# A minibinder against an exposed strand and helix of an acyl-CoA thioesterase

The surface covered by this binder lay on an acyl-CoA thioesterase from Bacteroidota, where an exposed β-strand ran beside a helix, with loops around the rim. The strand offered backbone groups for hydrogen bonding and a mixture of hydrophobic and charged side chains. The helix presented a pair of glycines, followed by a methionine, a lysine and an aspartate.

Target sequence, possibly one domain of the enzyme: MMEEKINQSEVRQFRTVFPGTINSNGSLFGGLTMKWMDETAYISATRFSRRELFTIRVEKIRFLKTIRPDTFVELIAKVESEETYRINVKVEIFEEDRYSGNREKAVDGIFIFGCRDENSKLGKIAEKE

Starting binder, 63 residues: GIILESYEGPNIRMKREISDSAIIEVVKEGDIITVSFENRVEGANITQEEYDVVSEFMQELLQ

Modelled complex:
């Protein structure tokens, strides 16, 4: 069922924020953050579709708070919807205080994937045999 | 690349074409920065370098 397929698409990844991953302002590099989200979302969408995917668009990534060094982050990706030519994946990042364990959402956004057909053009998601 | 900027009171909207294959839009509304990034080349992956340029924009807006 589609609902079960969507639920099984959930991917969680945990990372430690090391000094080498922070910018000169003492927070996690935004470019690295977005790339991590893209990669996590890619796994979710690939598990969902088993297609050769590429990111079409990254939509409304909201940076709600900075991610500080010496914290843990959890990236959570899950397919939100499937369209004829697109898979929409919601990604959230929670910052977790290393000692208290308190969690706060730091980033969210939508990653939109398409699949390549045999000519490297956008193919229909559901046409794989 | 091309920079298209707009300003609405305390809010800023920017677009930058960072390569022939990608465009980003960065919107700052108060303390929240929202980023959208469109891949203009069908079949191409968004690269770490393209995300790094977006990060540079974000750092400038946080100043």
């Amino acid at each position: 069922m589609m609902e079960e397929k969507i639920n099984q698409s959930e991917v969680r990844q945990f990372r430690t924020v090391f000094p080498g991953t922070i910018n000169s302002n003492g927070s996690l590099f935004g470019g690295l953050t977005m790339k991590w989200m893209d990669e996590t979302a890619y796994i979710s969408a690939t598990r969902f579709s088993r297609r050769e995917l590429f990111t079409i668009r990254v939509e409304k990534i909201r940076f709600l708070k900075t991610i500080r060094p010496d914290t843990f982050v959890e990236l959570i990706a899950k397919v939100e919807s499937e369209e004829t030519y697109r898979i929409n994946v919601k990604v959230e990042i929670f910052e977790e205080d290393r000692y208290s364990g308190n969690r706060e959402k730091a980033v969210d956004g939508i990653f939109i994937f398409g699949c390549r057909d045999e000519n490297s053009k956008l193919g229909k998601i559901a046409e794989k045999e | 690349g091309i920079i298209l900027e707009s300003y609405e009171g305390p809010n800023i909207r920017m677009k930058r074409e960072i390569s022939d294959s990608a465009i980003i839009e960065v919107v700052k509304e108060g303390d929240i920065i929202t980023v959208s990034f469109e891949n203009r080349v069908e079949g191409a992956n968004i690269t770490q370098e393209e995300y790094d340029v977006v990060s540079e924009f974000m750092q400038e807006l946080l100043q």

Every structure and binding effect described here was computed rather than measured.

In the starting model, the binder's fourth strand paired with the target from Ile56 to Phe63. A connecting loop then passed the target's Arg116 and Lys121 and led into the binder's helix, which lay against the target's. Each variant was made from the best design so far and compared with it, and a mutation was carried forward only if its variant ranked higher.

## Where the strands and helices met

V35A, in the binder's fourth strand, ranked lower than the starting design. Val35 had formed backbone hydrogen bonds with the target's Lys60 and Ile61 while resting its side chain on Phe63. Alanine kept the hydrogen bonds but no longer reached the ring, which suggested that strand pairing here benefited from hydrophobic packing alongside it.

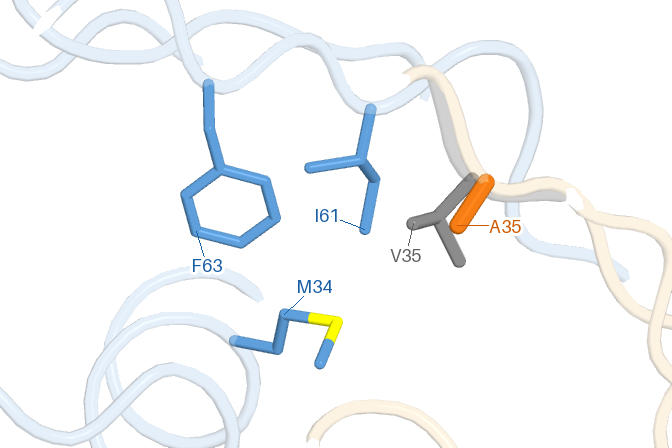
V35A beside the target's Met34, Ile61 and Phe63, with the old side chain in gray, the new one in orange and target residues in blue. Throughout, dashed lines are the polar contacts of just the one model drawn; the discussion ignores those that don't recur across predictions.

In the binder's helix, M58K reduced predicted binding. Lysine lay against the target's Phe63 as methionine had, and the binder's Val35 even gained a contact with the target's Met34, so lost contacts did not explain the result. A plausible cost was placing a charged amine, which prefers water, in a hydrophobic patch.

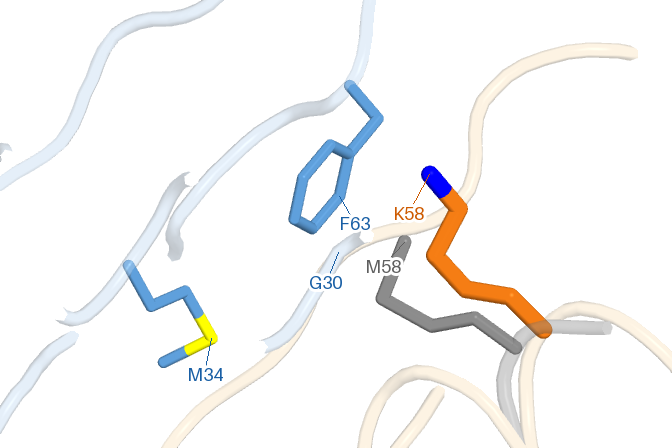
M58K with the target's Gly30, Met34 and Phe63.

The helix mutation Y51F also ranked lower. The binder's Tyr51 had nestled among the target's Gly31, Met34, Lys35, Asp38 and Val58, and had hydrogen-bonded to Asp38. Phenylalanine preserved most of the packing but lost that bond and the Val58 contact. Because the two side chains differ only by a hydroxyl, the comparison pointed to that group as a useful partner for the aspartate.

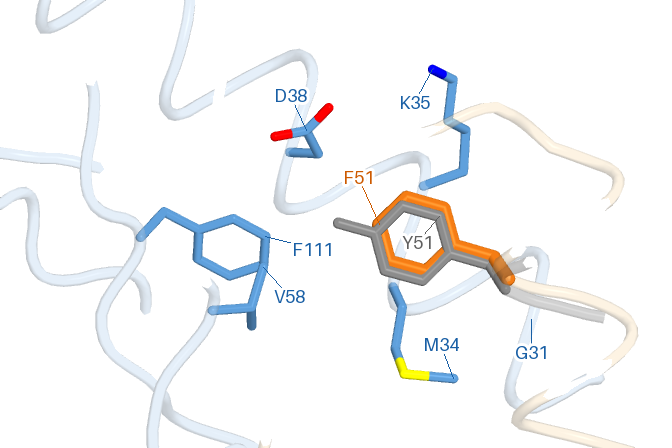
Y51F among the target's Gly31, Met34, Lys35, Asp38 and Val58.

## The connecting loop and the helix face

With I46Q, in the binder's connecting loop, predicted binding was reduced. Ile46 had leaned on the target's Thr55, and its backbone had hydrogen-bonded to the target's Lys35. Glutamine kept neither interaction and only grazed the surrounding surface. A flexible, polar side chain probably seated the loop less well than a branched hydrophobic one.

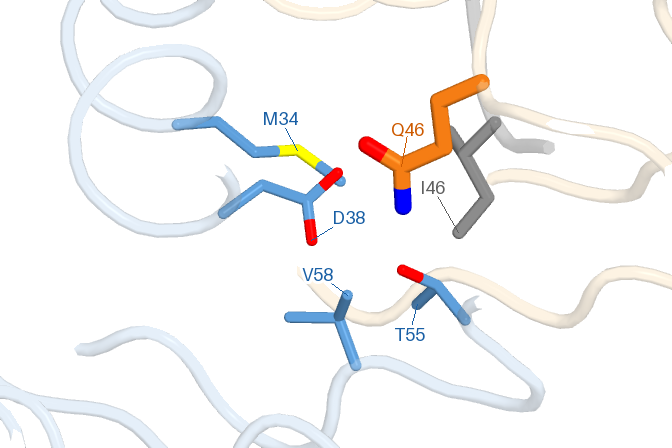
I46Q near the target's Met34, Asp38, Thr55 and Val58.

I46T, at the same position, ranked lower too. The variant could not be placed reliably on the target, leaving no new contacts to interpret. Threonine shares isoleucine's branching but is smaller and more polar, so both replacements were consistent with a need for hydrophobic bulk beside the target's Thr55.

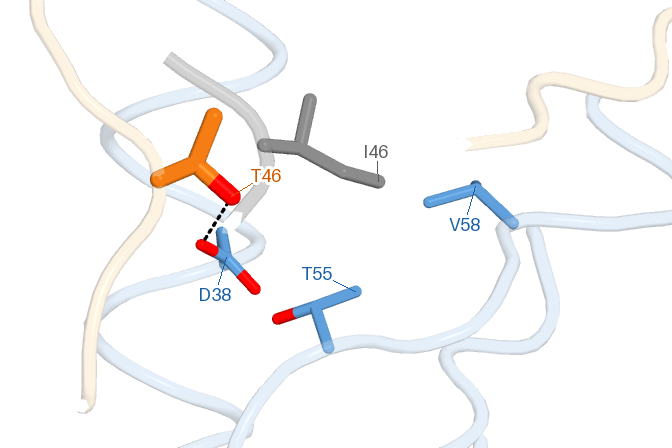
I46T with the target's Asp38, Thr55 and Val58.

Back in the binder's helix, Y51I reduced predicted binding, and the model gave no dependable arrangement of the complex. Isoleucine is hydrophobic but has neither tyrosine's flat ring nor a hydroxyl for the target's Asp38. Hydrophobicity alone seemed insufficient here.

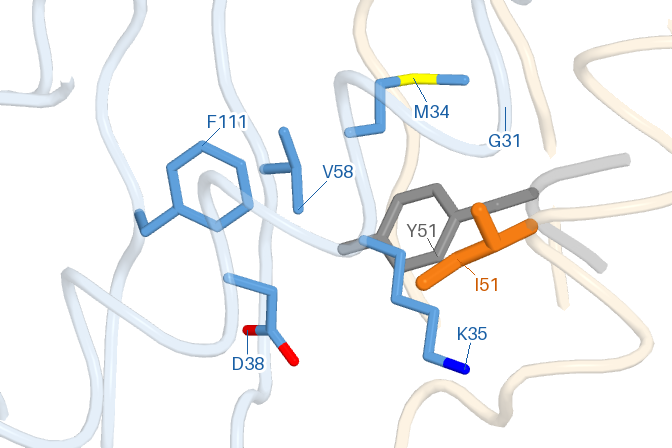
Y51I beside the target's Gly31, Met34, Lys35 and Asp38.

A turn farther along the helix, S55P ranked below the starting design. The binder's Ser55 had sat against the target's Gly30 and hydrogen-bonded to the backbone of Gly31. Proline retained only the Gly30 contact. Elsewhere, the binder's Ile32, Ile46 and Met58 lost their packing against the target's Leu64, Thr55 and Phe63, respectively. Proline lacks the backbone NH that a helix needs, and the resulting distortion may have spread across the interface.

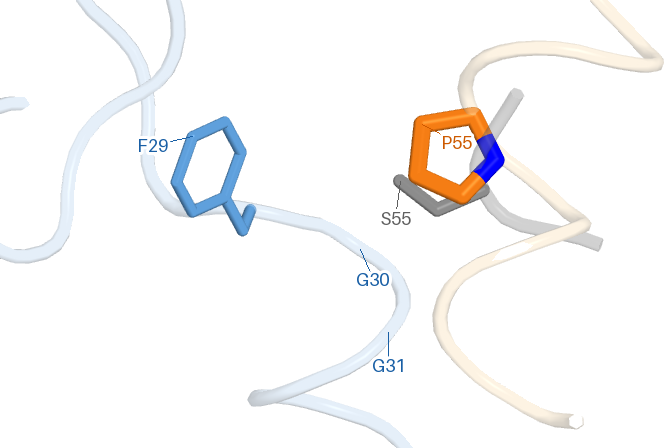
S55P against the target's Phe29, Gly30 and Gly31.

Predicted binding fell with G43D, in the connecting loop. The backbone of the binder's Gly43 had hydrogen-bonded to the target's Arg116. Aspartate merely brushed that arginine and formed no salt bridge, while the binder's Glu42 took up a backbone bond to it. Glycine allows backbone angles that other residues resist, and the loop may have relied on that freedom.

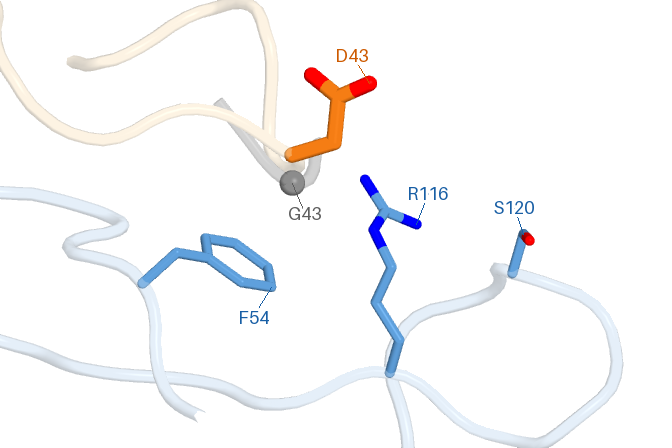
G43D near the target's Phe54, Arg116 and Ser120.

The variant carrying Y51N, in the helix, ranked far lower. Its position on the target was too uncertain to read. Asparagine can form hydrogen bonds, but it was probably too short and polar to replace a ring that had spanned the target from Gly31 to Asp38.

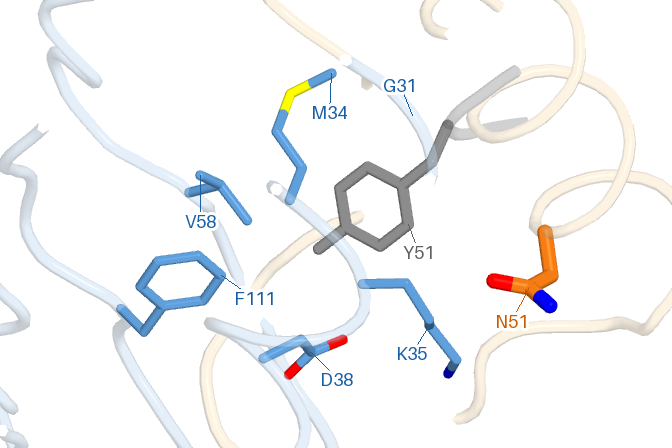
Y51N laid onto the earlier design's pose, with the target's Gly31, Met34, Lys35 and Asp38.

## Around the rim of the site

D31F, in the loop just before the binder's fourth strand, greatly reduced predicted binding. Asp31 had made only glancing contact with the target's Phe63, and the variant yielded no trustworthy complex, so the contacts offered no explanation. Aspartate often stabilizes turns, and the cost may have arisen within the binder itself.

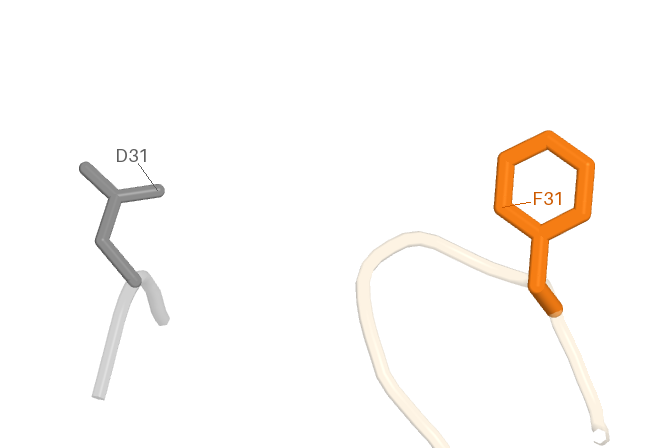
D31F laid onto the earlier design's pose, with no target residue near enough to draw.

E42I, in the connecting loop, improved predicted binding. The binder's Glu42 had rested on the target's Lys121 and hydrogen-bonded to the backbone of Leu122. Isoleucine gave up that bond but packed against the target's Phe54 and Arg116 as well as Lys121. The backbone bond from the binder's Gly43 to Arg116 also disappeared.

Arginine and lysine carry their charges at the ends of hydrocarbon stems, which can form a hydrophobic patch with a nearby aromatic ring. Covering such a patch apparently outweighed the lost hydrogen bonds. E42I was carried forward in the new best design so far.

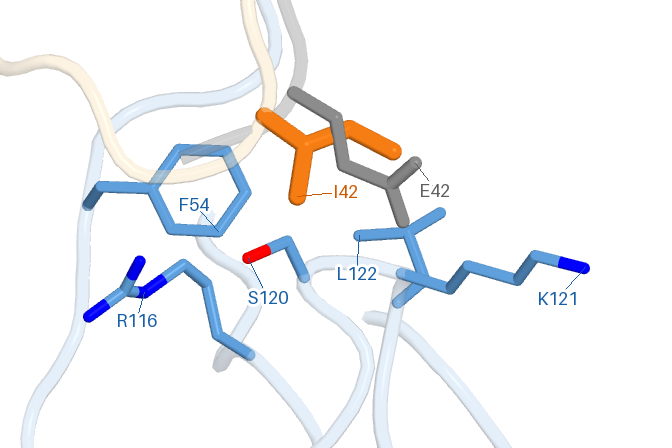
E42I among the target's Phe54, Arg116, Lys121 and Leu122.

Added to that design, Q59E, near the end of the binder's helix, ranked far lower. Gln59 had only skimmed the target's Asn23 and Phe29, whereas glutamate settled against Asn23. Across the interface, however, the binder's Ser36 lost its hydrogen bond to the target's Lys60 backbone, and the binder's Asn39 lost both its bond to the target's Thr55 backbone and its packing on Ile56. The new charge may have disturbed the seating of the strand, though the route was unclear.

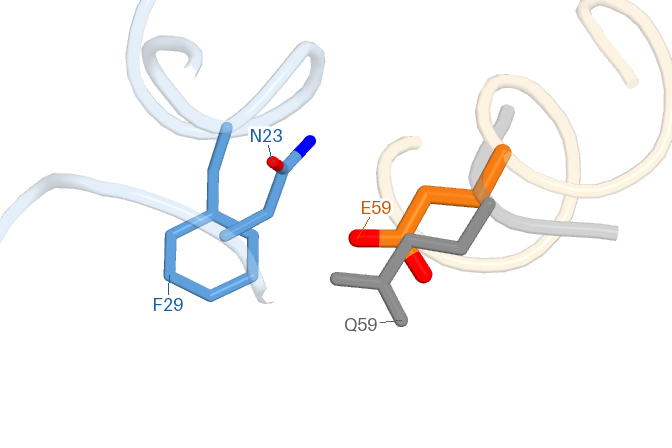
Q59E beside the target's Asn23 and Phe29.

## From the paired strand through the loop to the helix

S36R, in the fourth strand, sharply reduced predicted binding. The binder's Ser36 had reached the backbone of the target's Lys60 with its hydroxyl, and no reliable placement emerged with arginine. A long, positive side chain may have fitted poorly against a stretch of target that already carried Arg57 and Lys60.

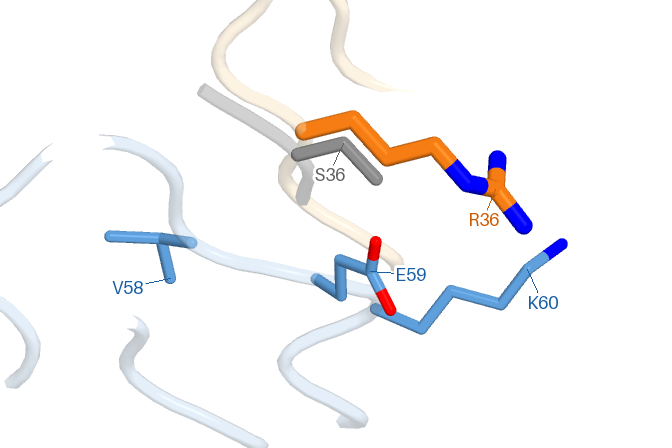
S36R laid onto the earlier design's pose, with the target's Val58, Glu59 and Lys60.

The loop mutation G43R ranked far below the best design so far. By then, the binder's Gly43 only lightly touched the target's Phe54 and Arg116, and the variant's binding geometry was unresolved. Since both an acidic and a basic replacement had ranked lower, glycine's small size or flexibility was a likelier explanation than charge alone.

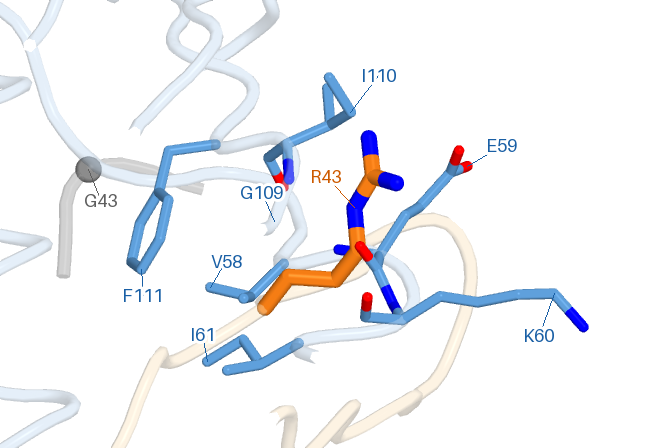
G43R laid onto the earlier design's pose, with target residues including Val58, Glu59, Lys60 and Ile61.

With Y51T in the helix, predicted binding was again greatly reduced. Threonine kept only the contact with the target's Gly31, losing the packing on Met34, Lys35 and Asp38 and the hydrogen bond to Asp38. The binder's Ile33, Ala44 and Ile46 gained contacts, but its Val35, Ser36 and Asn39 lost hydrogen bonds along the paired strand. Together, the replacements at position 51 suggested that tyrosine's ring and hydroxyl both mattered.

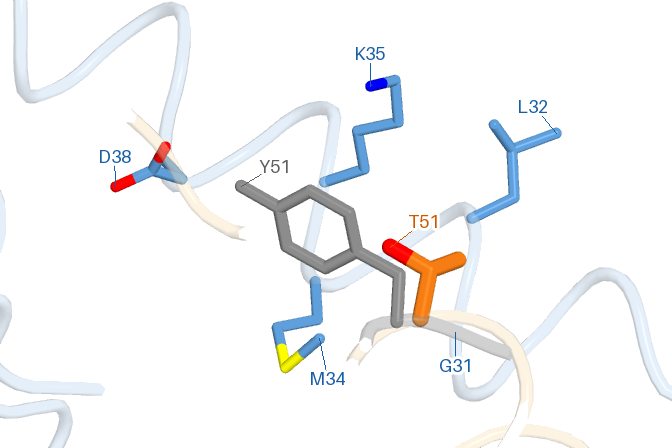
Y51T with the target's Gly31, Leu32, Met34, Lys35 and Asp38.

## The binder's sheet and the start of its helix

I12K, in the binder's second strand, ranked far higher. Neither isoleucine nor lysine made any lasting contact with the target. In the fourth strand, the binder's Ile33 gained packing against the target's Phe63, while its Ile32 stopped packing against the target's Leu64. This small exchange did not readily explain so large a gain. Lysine may have suited an exposed position on the sheet and favored the binding conformation, but that remained conjecture. The best design so far now carried both I12K and E42I.

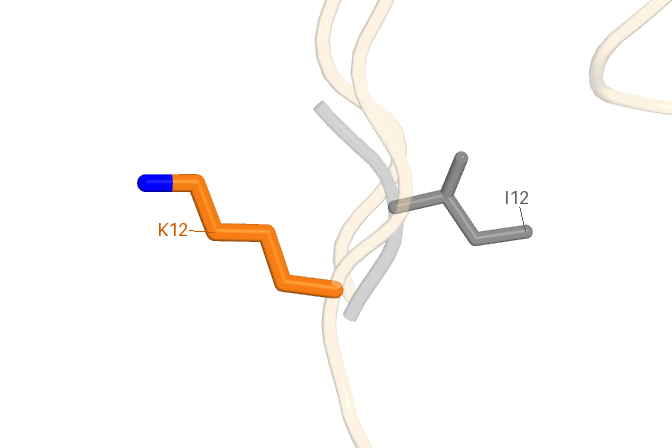
I12K, with no target residue close enough to be shown.

On that background, Q48L, at the start of the binder's helix, ranked far lower. Gln48 had hydrogen-bonded to the target's Lys35, which a leucine side chain cannot do. Losing that polar partner was a reasonable explanation, although the variant's complex was too uncertain to confirm it.

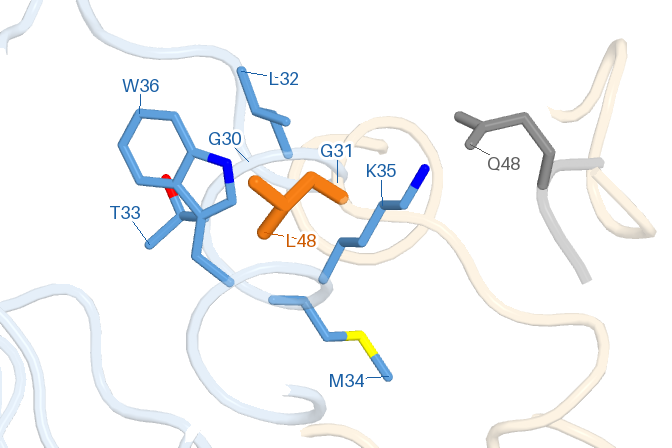
Q48L laid onto the earlier design's pose, with target residues including Gly31, Met34 and Lys35.

Predicted binding dropped steeply with E38L, in the fourth strand. The binder's Glu38 had formed a salt bridge with the target's Arg57, whereas leucine scarcely reached Arg57 or the neighboring Ile56. The binder's Ile32 regained its contact with the target's Leu64, but this did not compensate. Unlike the glutamate at position 42, this one had been paired with a charge, which may explain why a hydrophobic replacement fared so differently.

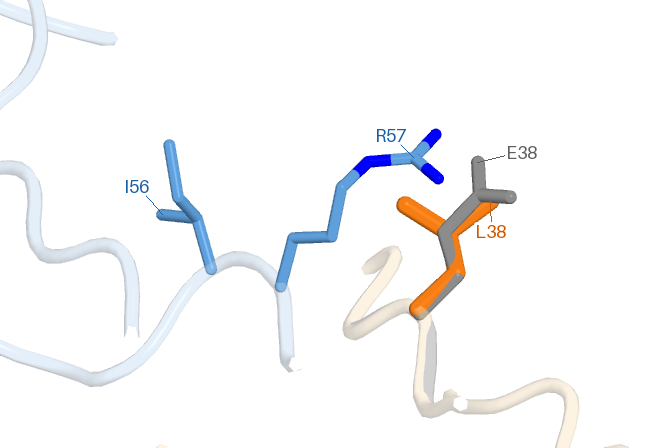
E38L beside the target's Ile56 and Arg57.

S36A, in the same strand, ranked far lower as well. In the best design so far, Ser36 only brushed the target's Val58 and Lys60. Alanine brushed the target's Arg57 instead, and the binder shifted. Its Ile33 left the target's Phe63 backbone and took over the hydrogen bonds to Lys60 and Ile61 that the binder's Val35 had made, while its Ile32 came to rest on Lys60. In effect, the strand slipped by two residues. Serine may have helped set the register of the pairing despite its slight direct contact.

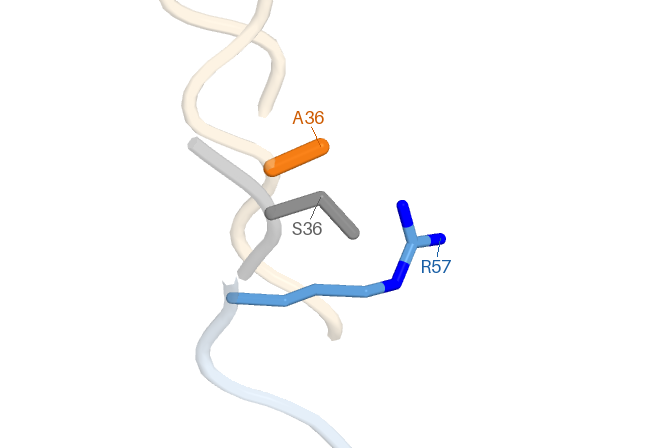
S36A near the target's Arg57, with the old binder laid onto the new pose.

## The interface as a whole

The best design overall combined I12K and E42I, and it ranked far higher than the starting binder, with a confidently predicted interface.

Final binder sequence: GIILESYEGPNKRMKREISDSAIIEVVKEGDIITVSFENRVIGANITQEEYDVVSEFMQELLQ

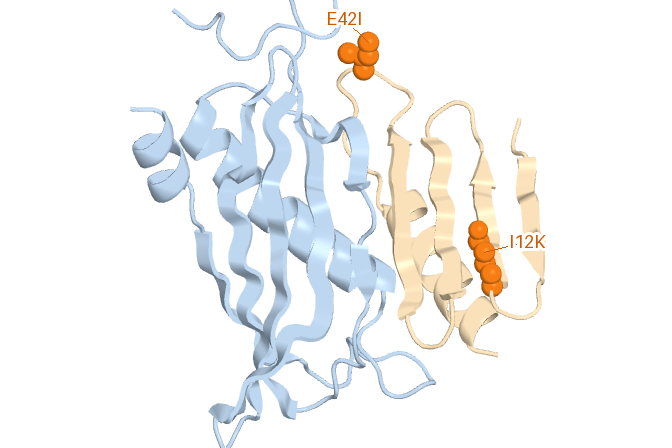
The whole final complex, with the target in pale blue, the binder in pale orange and the side chains changed by I12K and E42I as orange spheres.

The predictions favored a binder strand paired in register with the target from Ile56 to Phe63, through the backbones of the binder's Ile33, Val35, Phe37 and Asn39. Along that strand they preferred valine at 35 to reach the target's Phe63, a small hydroxyl-bearing serine at 36, and glutamate at 38 opposite the target's Arg57.

On the binder's helix, they favored polar Gln48 for the target's Lys35, Tyr51 for broad packing and a bond to the target's Asp38, small Ser55 against the target's glycines, hydrophobic Met58 beside the target's Phe63, and neutral Gln59. The connecting loop did best with hydrophobic Ile42 against the target's Phe54, Arg116 and Lys121, along with glycine at 43 and isoleucine at 46. Away from the interface, lysine was strongly preferred to isoleucine at 12.

The predictions argued against replacing the binder's Tyr51, Ser36 or Gly43, putting proline at 55 or phenylalanine at 31, and introducing a positive charge at 58 or a negative one at 59. Swapping a polar side chain for a hydrophobic one was favored at 42, where it found a broader surface to cover, and disfavored at 38 and 48, where it removed the partner of a charged target side chain.